User: How does a nanobody grip a mostly helical surface where greasy side chains lie among charged and polar ones? The target is a transcriptional regulator of the PadR-like family.

Target sequence: MAESRDTQLLKGVLPMLALAALARDETYGYELVTVLRDAGLDDLSTGTLYPVLTRLEREGLLTSRLVASTSGPARKYYRPSEVGRQALADHRAAWAELVAVTARVLDGAPPTPHPTDTTGTTDAPAPAADRGLLR

Starting nanobody: QVQLQESGGGLVQAGGSLRLSCAASGSRFIMGIMGWYRQAPGKQRELVAHSYSTGKIKYADSVKGRFTISRDNAKNTVYLQMNSLKPEDTAVYYCNAMRYGLGFVKYEYWGQGTQVTVSS

A model of the two together, with the target as the first chain:
């Protein structure tokens, strides 16, 4: 029961993590499983990751190419599309906002009222929380 | 709710220029991918230009060198400078905005369009 809830939470963040890893280095699915396990997703399986990759490609956020192998079946290498790179940037900004909200609720930390010193140095968009959290 | 409003269309002679603007309004609007599309009578809507928040820009081949997309993130506005206009550029021009939220939920918005007519 607790394991099932942990699995659902992982499935909620795995598309972002997969896109981020592929933005650093294009690769094929089995190697990506290894990369994400090494980053701390110790129990990640191909059965969990491959449907994510298939969905991201179907939605146009990844592109792929088949590469012949001298020692086995062809490997499907993935990379983000241009839309995928934009979607990752958007998702990272929204994730950062969610993390900040979570910290305020869990830890009672006050909101950070001041961005960096100039108007153009913040990569994240202004948080929507001030304008209509429940909208 | 998000609304996109185009302006700057009209009638112009071949070889002339027009500048389209698209201003976004709404309390939750975030500039992501901004684009211009066009649709001539009896034809499918086609991409003219995309501007990505990463700085990447993409143009349709038919407009490269003649059209320039630009954006002003502070004003939530995207522009299309159209130079060396041809009768074939006659169409309704639509502004499009697209971004992704948590879970990669796509938010996509369209303007109502502005007519550009290029007479020979």
């Amino acid at each position: 029961m607790a394991e099932s809830r942990d699995t659902q939470l992982l499935k909620g963040v795995l598309p972002m993590l997969a896109l981020a890893a592929l933005a650093r280095d294009e690769t094929y699915g089995y190697e990506l499983v290894t990369v994400l396990r090494d980053a701390g997703l110790d129990d990640l399986s191909t059965g969990t990751l491959y449907p994510v990759l298939t969905r991201l490609e179907r939605e146009g956020l990844l592109t792929s190419r088949l590469v012949a192998s001298t020692s086995g079946p062809a490997r499907k290498y993935y990379r983000p599309s241009e839309v995928g790179r934009q979607a990752l940037a958007d998702h990272r900004a929204a994730w950062a906002e969610l993390v900040a909200v979570t910290a305020r609720v869990l830890d009672g930390a006050p909101p950070t009222p001041h961005p960096t010193d100039t108007t153009g140095t913040t990569d994240a968009p202004a948080p929507a929380a001030d304008r209509g959290l429940l909208r | 709710q998000v609304q996109l409003q185009e302006s700057g269309g009209g009638l112009v002679q071949a070889g002339g220029s027009l500048r389209l603007s698209c201003a976004a309004s709404g309390s939750r609007f975030i500039m992501g991918i901004m684009g211009w599309y066009r649709q001539a009578p009896g034809k499918q809507r086609e991409l003219v230009a995309h501007s990505y928040s990463t700085g990447k820009i993409k143009y349709a081949d038919s407009v490269k060198g003649r059209f320039t997309i630009s954006r002003d993130n502070a004003k939530n506005t995207v522009y299309l400078q159209m130079n060396s206009l041809k009768p074939e550029d006659t169409a309704v021009y639509y502004c499009n905005a697209m971004r992704y939220g948590l879970g990669f939920v796509k938010y996509e918005y369209w303007g109502q369009g502005t007519q550009v007519t290029v007479s020979s």

Reply: It has to cover nonpolar patches while giving any polar group it buries a partner. All structures and outcomes here are model predictions, unverified by experiment. Numbering is sequential along each chain, rather than by an antibody scheme.

User: In the binder's CDR1, Phe29 has no steady hold on the target. What does Phe29→Tyr do?

Reply: This variant is predicted to bind better and becomes the parent sequence. Tyr29 rests against the target's Ala93, Ala94 and Pro127, and the binder shifts so that its Thr54 hydrogen-bonds to target Gln86. Small alanines leave room for a ring, though the gain may owe as much to the repositioning.

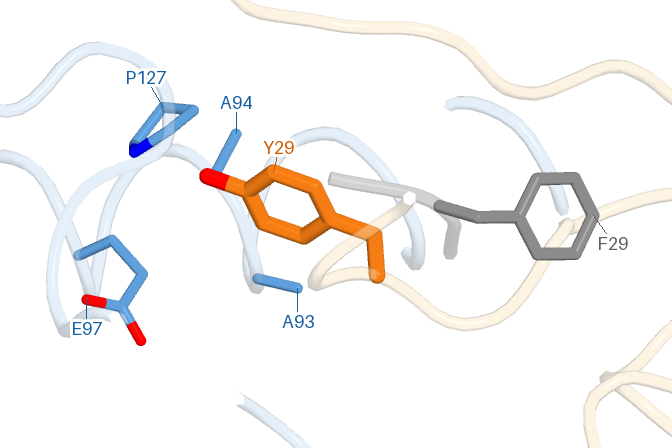
Phe29→Tyr near target Ala93, Ala94, Glu97 and Pro127, with the old side chain gray, the new one orange and target residues blue. These views use one predicted model apiece and draw its polar contacts as dashes; the text follows the consensus of the predictions, so the two can differ.

User: Binder Arg28 grazes target Pro127, and Ile30 lies against target Thr119. What about Arg28→Trp with Ile30→Leu?

Reply: Binding is predicted to be far worse. Neither new side chain finds a lasting partner, and the binder moves, losing the Tyr29 contact with target Ala94 and a Thr54 hydrogen bond to target Gln86. Either mutation could be responsible.

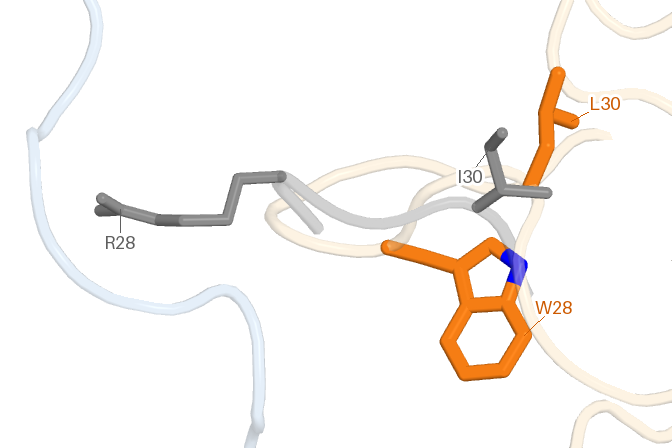
Arg28→Trp and Ile30→Leu, with the old binder laid onto the new pose.

User: In CDR3, Gly103 hydrogen-bonds through its backbone to target His91, while Phe104 touches target Pro15, Met16, Leu19, Leu56, Leu61, Ala87 and His91. Suppose we make Gly103→Ala and Phe104→Met?

Reply: The variant is less likely to bind, by the model. In a shifted pose, Ala103 adds backbone hydrogen bonds to target Gly12 and Arg55, but Met104 misses Leu56 and Leu61. A flexible methionine may fill this hydrophobic pocket less well than a ring, although the alanine could also contribute.

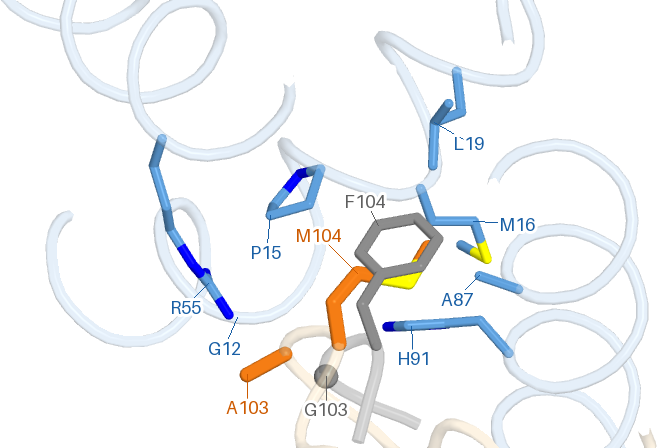
Gly103→Ala and Phe104→Met among target Gly12, Pro15, Met16, Leu19, Arg55, Ala87 and His91.

User: And Phe104→Leu in that pocket, together with Ser27→His, where the serine has no stable contact?

Reply: This pair is predicted to bind worse. His27 gains no partner, Leu104 fails to reach target Met16, Leu56 and Leu61, and a shift takes binder Tyr29 off target Ala94. Leucine is probably too small for the pocket.

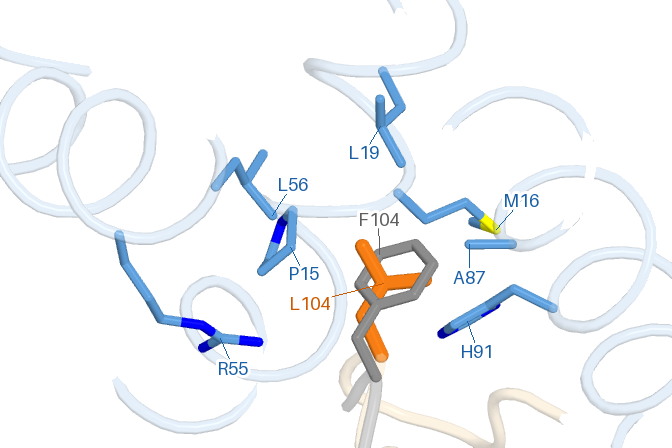
Phe104→Leu with target Pro15, Met16, Leu19, Arg55, Leu56, Ala87 and His91.

User: Binder Gly32 just brushes target Gln86 and Asp90. How does Gly32→His fare?

Reply: By the model, it is far less likely to bind, and no reliable pose emerges. There may be no room for an imidazole so near the target helix, or the loop may need a backbone shape that glycine allows.

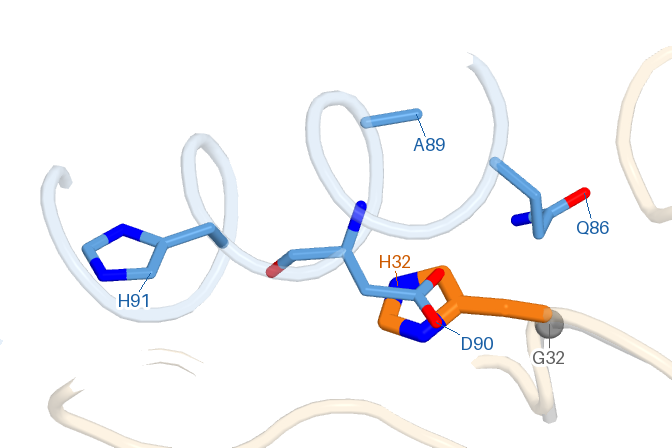
Gly32→His laid onto the parent's pose, near target Gln86, Ala89, Asp90 and His91.

User: Thr54 in CDR2 touches and hydrogen-bonds to target Gln86, and Arg28 only skims target Pro127. What happens with Arg28→Phe and Thr54→Tyr?

Reply: The prediction is worse binding. Phe28 settles on nothing. Tyr54 leans on target Arg85 and Gln86 and bonds to the Glu82 backbone, but the hydrogen bonds from this position to Gln86 are gone. The binder shifts, and its Tyr29 leaves target Ala94. The new ring contacts apparently do not repay those losses.

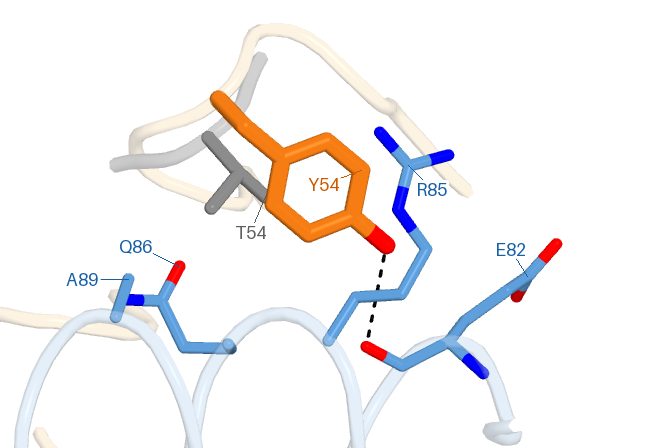
Thr54→Tyr beside target Glu82, Arg85, Gln86 and Ala89.

User: From the same arginine and threonine, what about Arg28→Lys and Thr54→Leu?

Reply: This variant is more likely to bind, by the model, and both mutations join the parent sequence. Lys28 forms a salt bridge with target Glu97 and a backbone hydrogen bond with Leu134 in the target's tail. Leu54 keeps the backbone bond to target Gln86 and adds nonpolar contact with Ala89. Both the charge pairing and the extra packing plausibly help, but their shares cannot be separated.

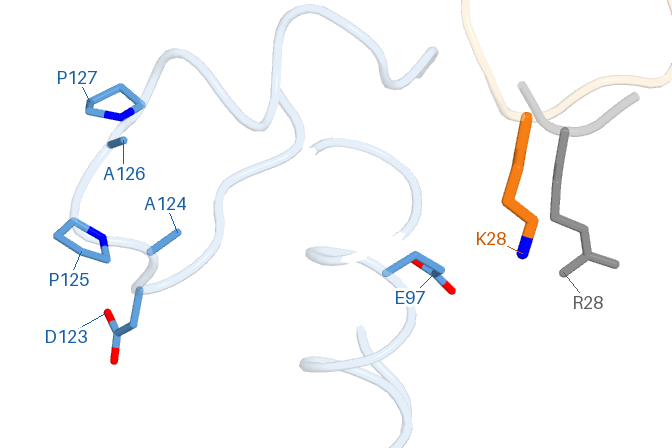
Arg28→Lys with target Glu97 and the stretch from Asp123 to Pro127.

User: Leu54 now covers target Gln86 and Ala89, and binder Leu102 sits on target Ala94, Trp95 and Leu98. How do Leu54→Lys and Leu102→Ile compare?

Reply: Together they are predicted to bind worse. Lys54 retains the backbone bond to Gln86 but gives up the packing. Ile102 touches target His91, Ala94 and Trp95 while losing Leu98, and binder Gly103 gains a bond to target Arg55. Reduced nonpolar contact at either position could explain the decline.

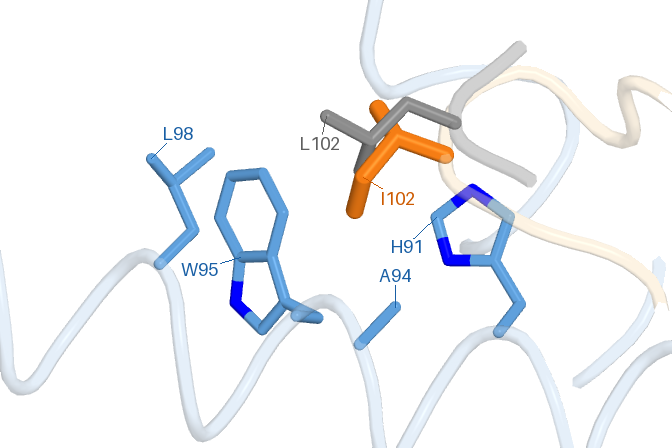
Leu102→Ile against target His91, Ala94, Trp95 and Leu98.

User: Binder Lys58 makes no consistent contact. Does Lys58→Gly matter?

Reply: Predicted binding is about the same, so the parent sequence stays. Gly58 is also out of contact. CDR1 loses its links to target Gly132, Leu133 and Leu134, which suggests that these tail contacts count for little.

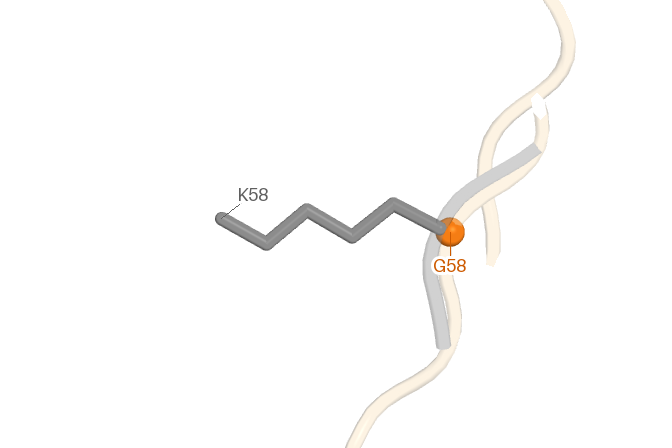
Lys58→Gly, with no target residue near enough to draw.

User: Binder Tyr29 touches target Ala93, Ala94 and Leu133. Tyr100 lies on target Leu61, Val83 and Ala87, its backbone bonded to Asp90. What of Tyr29→Phe with Tyr100→Trp?

Reply: The variant is about as likely to bind, by the model, and neither mutation is kept. Phe29 stays on both alanines and touches target Glu97. Trp100 trades packing on Leu61 for Asp90 and keeps the backbone bond. Aromatic swaps seem tolerated here, though opposing effects might cancel, since phenylalanine at 29 did worse than tyrosine earlier.

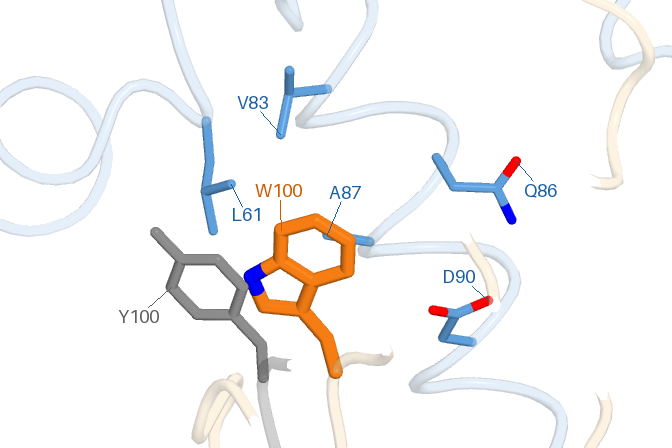
Tyr100→Trp with target Leu61, Val83, Gln86, Ala87 and Asp90.

User: Lys28 pairs with target Glu97 and bonds to Leu134, while Phe104 fills its pocket, now including target Leu88. What about Lys28→His and Phe104→Leu?

Reply: Worse binding is predicted. His28 loses the salt bridge and merely grazes target His114. Leu104 gains a backbone bond to target Arg55 but drops Met16, Leu56 and Leu88. A mostly neutral histidine and a smaller pocket residue could each be costly.

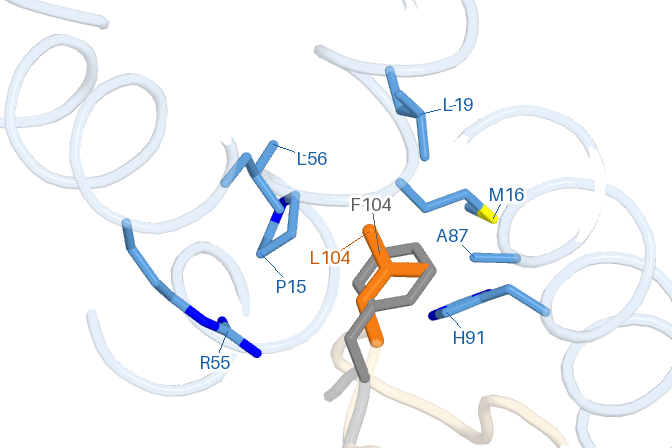
Phe104→Leu surrounded by target Pro15, Met16, Leu19, Arg55, Leu56, Ala87 and His91.

User: Take Lys28, bridged to target Glu97, and Gly32, lightly touching target Gln86 and Asp90. What do Lys28→Asp and Gly32→Asp do?

Reply: They leave the binder far less likely to bind, by the model, with no dependable pose. Each would put a negative charge near a target carboxylate, Glu97 or Asp90, so repulsion is plausible. As with histidine at 32, losing glycine might itself be enough.

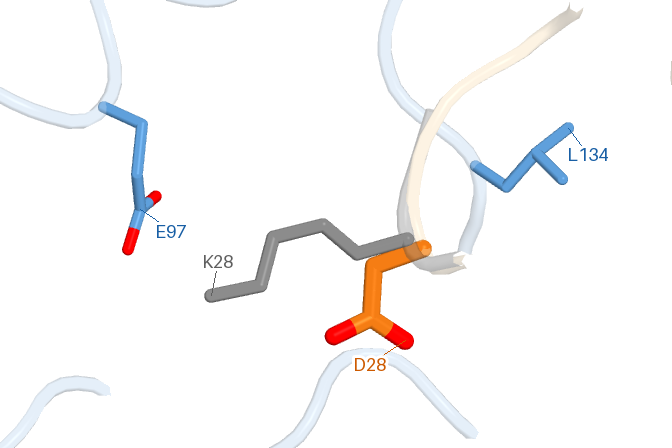
Lys28→Asp laid onto the parent's pose, near target Glu97 and Leu134.

User: Binder Ile57 has no regular partner on the target. And Ile57→Thr?

Reply: Predicted binding is essentially unchanged, and the mutation is not carried forward. Thr57 also stays clear of the target, which probably explains the indifference.

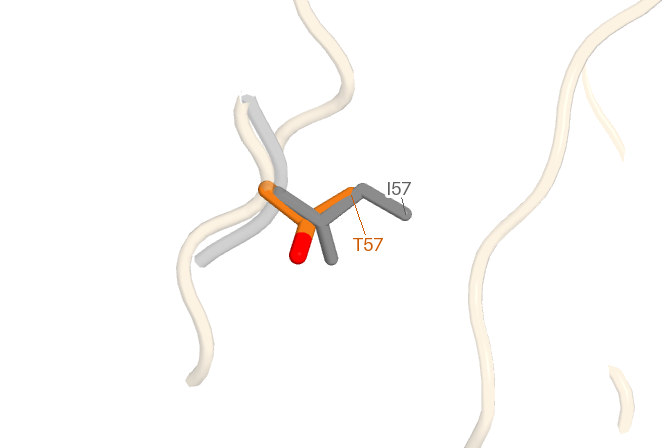
Ile57→Thr, with no target residue close enough to show.

User: Binder Met98 barely reaches target Asp90, and Lys58 has no steady contact. What if Met98→Arg is combined with Lys58→Gly?

Reply: The combination is predicted to bind better and becomes the parent sequence. Since Lys58→Gly alone was neutral, the arginine is the likelier cause, yet it too only brushes Asp90. Its neighbours rearrange: binder Arg99 and Tyr100 pack against Asp90, Gly101 replaces Gly103 in bonding to target His91, and Phe104 leaves target Met16. Arg98 may reshape CDR3 or complement the acidic surface from a distance.

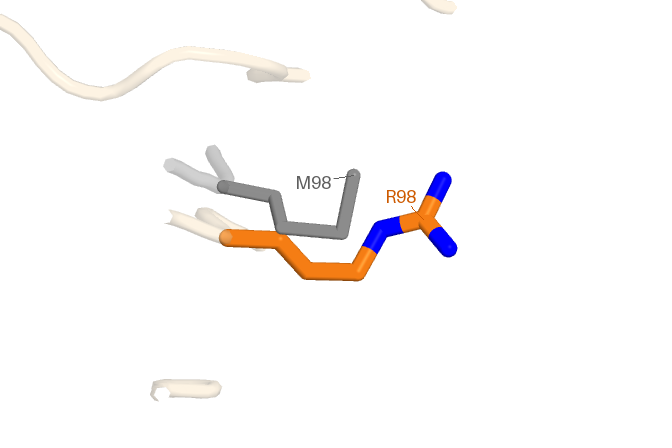
Met98→Arg, with no target residue near enough to draw.

User: Binder Ser53 hydrogen-bonds to target Gln86 through both backbone and side chain. Tyr100 covers target Leu61, Val83, Ala87 and Asp90. How about Ser53→Asn with Tyr100→Phe?

Reply: This variant is predicted to bind far worse. Phe100 preserves the tyrosine's contacts, whereas Asn53 keeps only a side-chain bond to Gln86, and the pose moves. That points toward position 53, where a small serine may let the backbone approach closely, though the lost tyrosine hydroxyl could also matter.

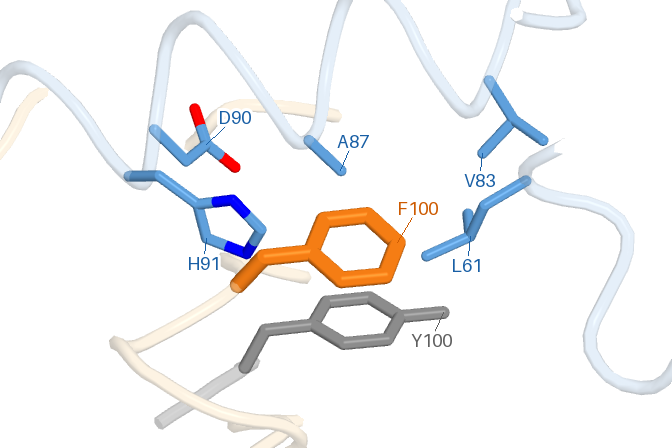
Tyr100→Phe with target Leu61, Val83, Ala87, Asp90 and His91.

User: Binder Ile33 lightly touches target Val83 and Gln86. What follows from Ile33→Phe plus Ser53→Arg, replacing that same Gln86-bonded serine?

Reply: By the model, binding becomes far less likely. The binder repositions, with Phe33 skimming target Asp90 and Arg53 abandoning Gln86 for a salt bridge to Glu97. Binder Lys28 loses that glutamate, and Tyr52 comes off target Glu82. The new salt bridge seems only to replace an existing one, at the expense of CDR2's grip.

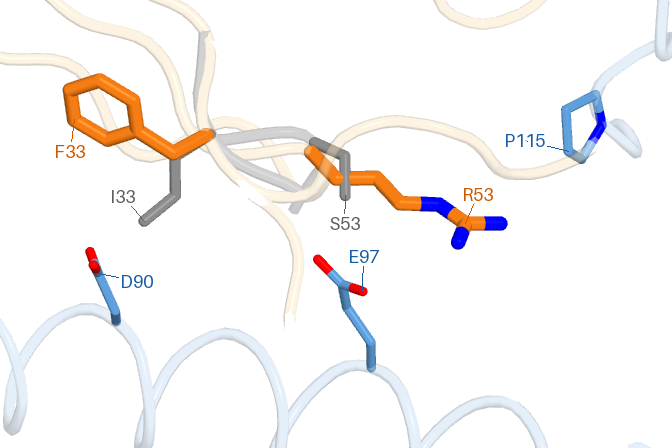
Ile33→Phe and Ser53→Arg with target Asp90, Glu97 and Pro115, the old binder laid onto the new pose.

User: Binder Tyr52 rests on target Glu82, Val83 and Gln86, and Leu102 on target His91, Ala94 and Trp95. What about Tyr52→His and Leu102→Lys?

Reply: The pair is predicted to bind far worse, and the model finds no convincing pose. Lysine would bring a charge into a largely nonpolar patch, while histidine offers less surface than tyrosine. Either could be at fault.

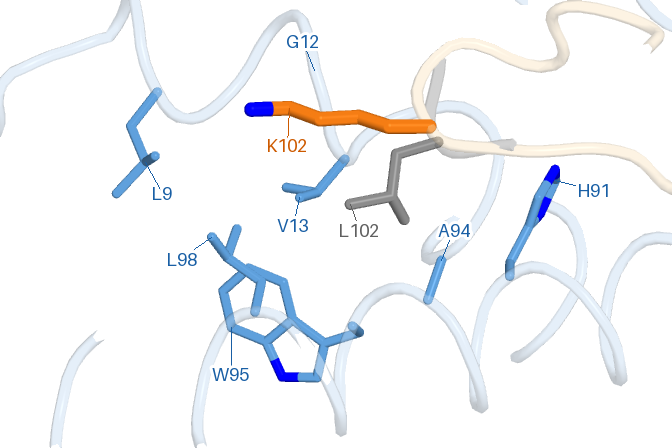
Leu102→Lys laid onto the parent's pose, near target Leu9, Gly12, Val13, His91, Ala94, Trp95 and Leu98.

User: Which design is best overall, and what does this target want?

Reply: The best carries Arg28→Lys, Phe29→Tyr, Thr54→Leu, Lys58→Gly and Met98→Arg. It is predicted to bind far better than the starting nanobody, with a confidently modelled interface.

Final sequence: QVQLQESGGGLVQAGGSLRLSCAASGSKYIMGIMGWYRQAPGKQRELVAHSYSLGKIGYADSVKGRFTISRDNAKNTVYLQMNSLKPEDTAVYYCNARRYGLGFVKYEYWGQGTQVTVSS

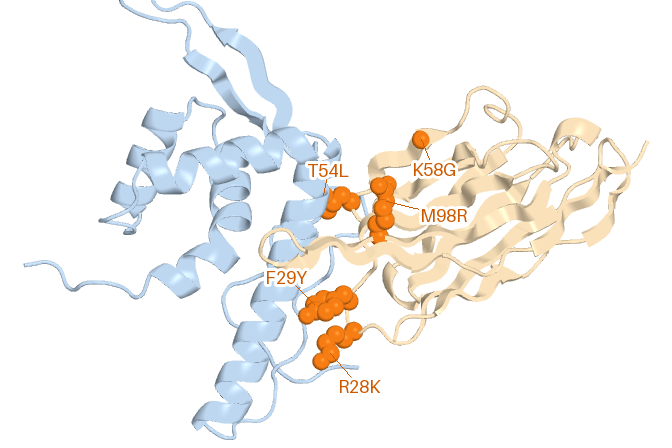
The final complex, with the target pale blue, the binder pale orange and the mutated side chains as orange spheres.

The predictions favor a binder that follows the target helix from Glu82 to Glu97. In CDR2, Tyr52 and Lys56 lie against target Glu82, a small Ser53 hydrogen-bonds to Gln86, and a nonpolar Leu54 covers Ala89. In CDR1, they favor lysine at 28, paired with target Glu97, tyrosine at 29 over Ala93 and Ala94, and glycine at 32.

In CDR3, they favor arginine at 98, an aromatic ring at 100 over target Val83 and Ala87, and leucine at 102 against Trp95. Backbone bonds reach target Asp90, His91 and Gly12. Phenylalanine is preferred at 104, where it ends up against target Pro15, Val52, Arg55 and Leu56. Binder positions 57 and 58 appear tolerant.

The predictions argue against larger residues at binder positions 32 and 53, rings at 28, acids facing target Asp90 or Glu97, lysine at 54 or 102, and nonaromatic replacements at 104. Most of these warnings come from paired mutations, so the blame on any single position remains an inference.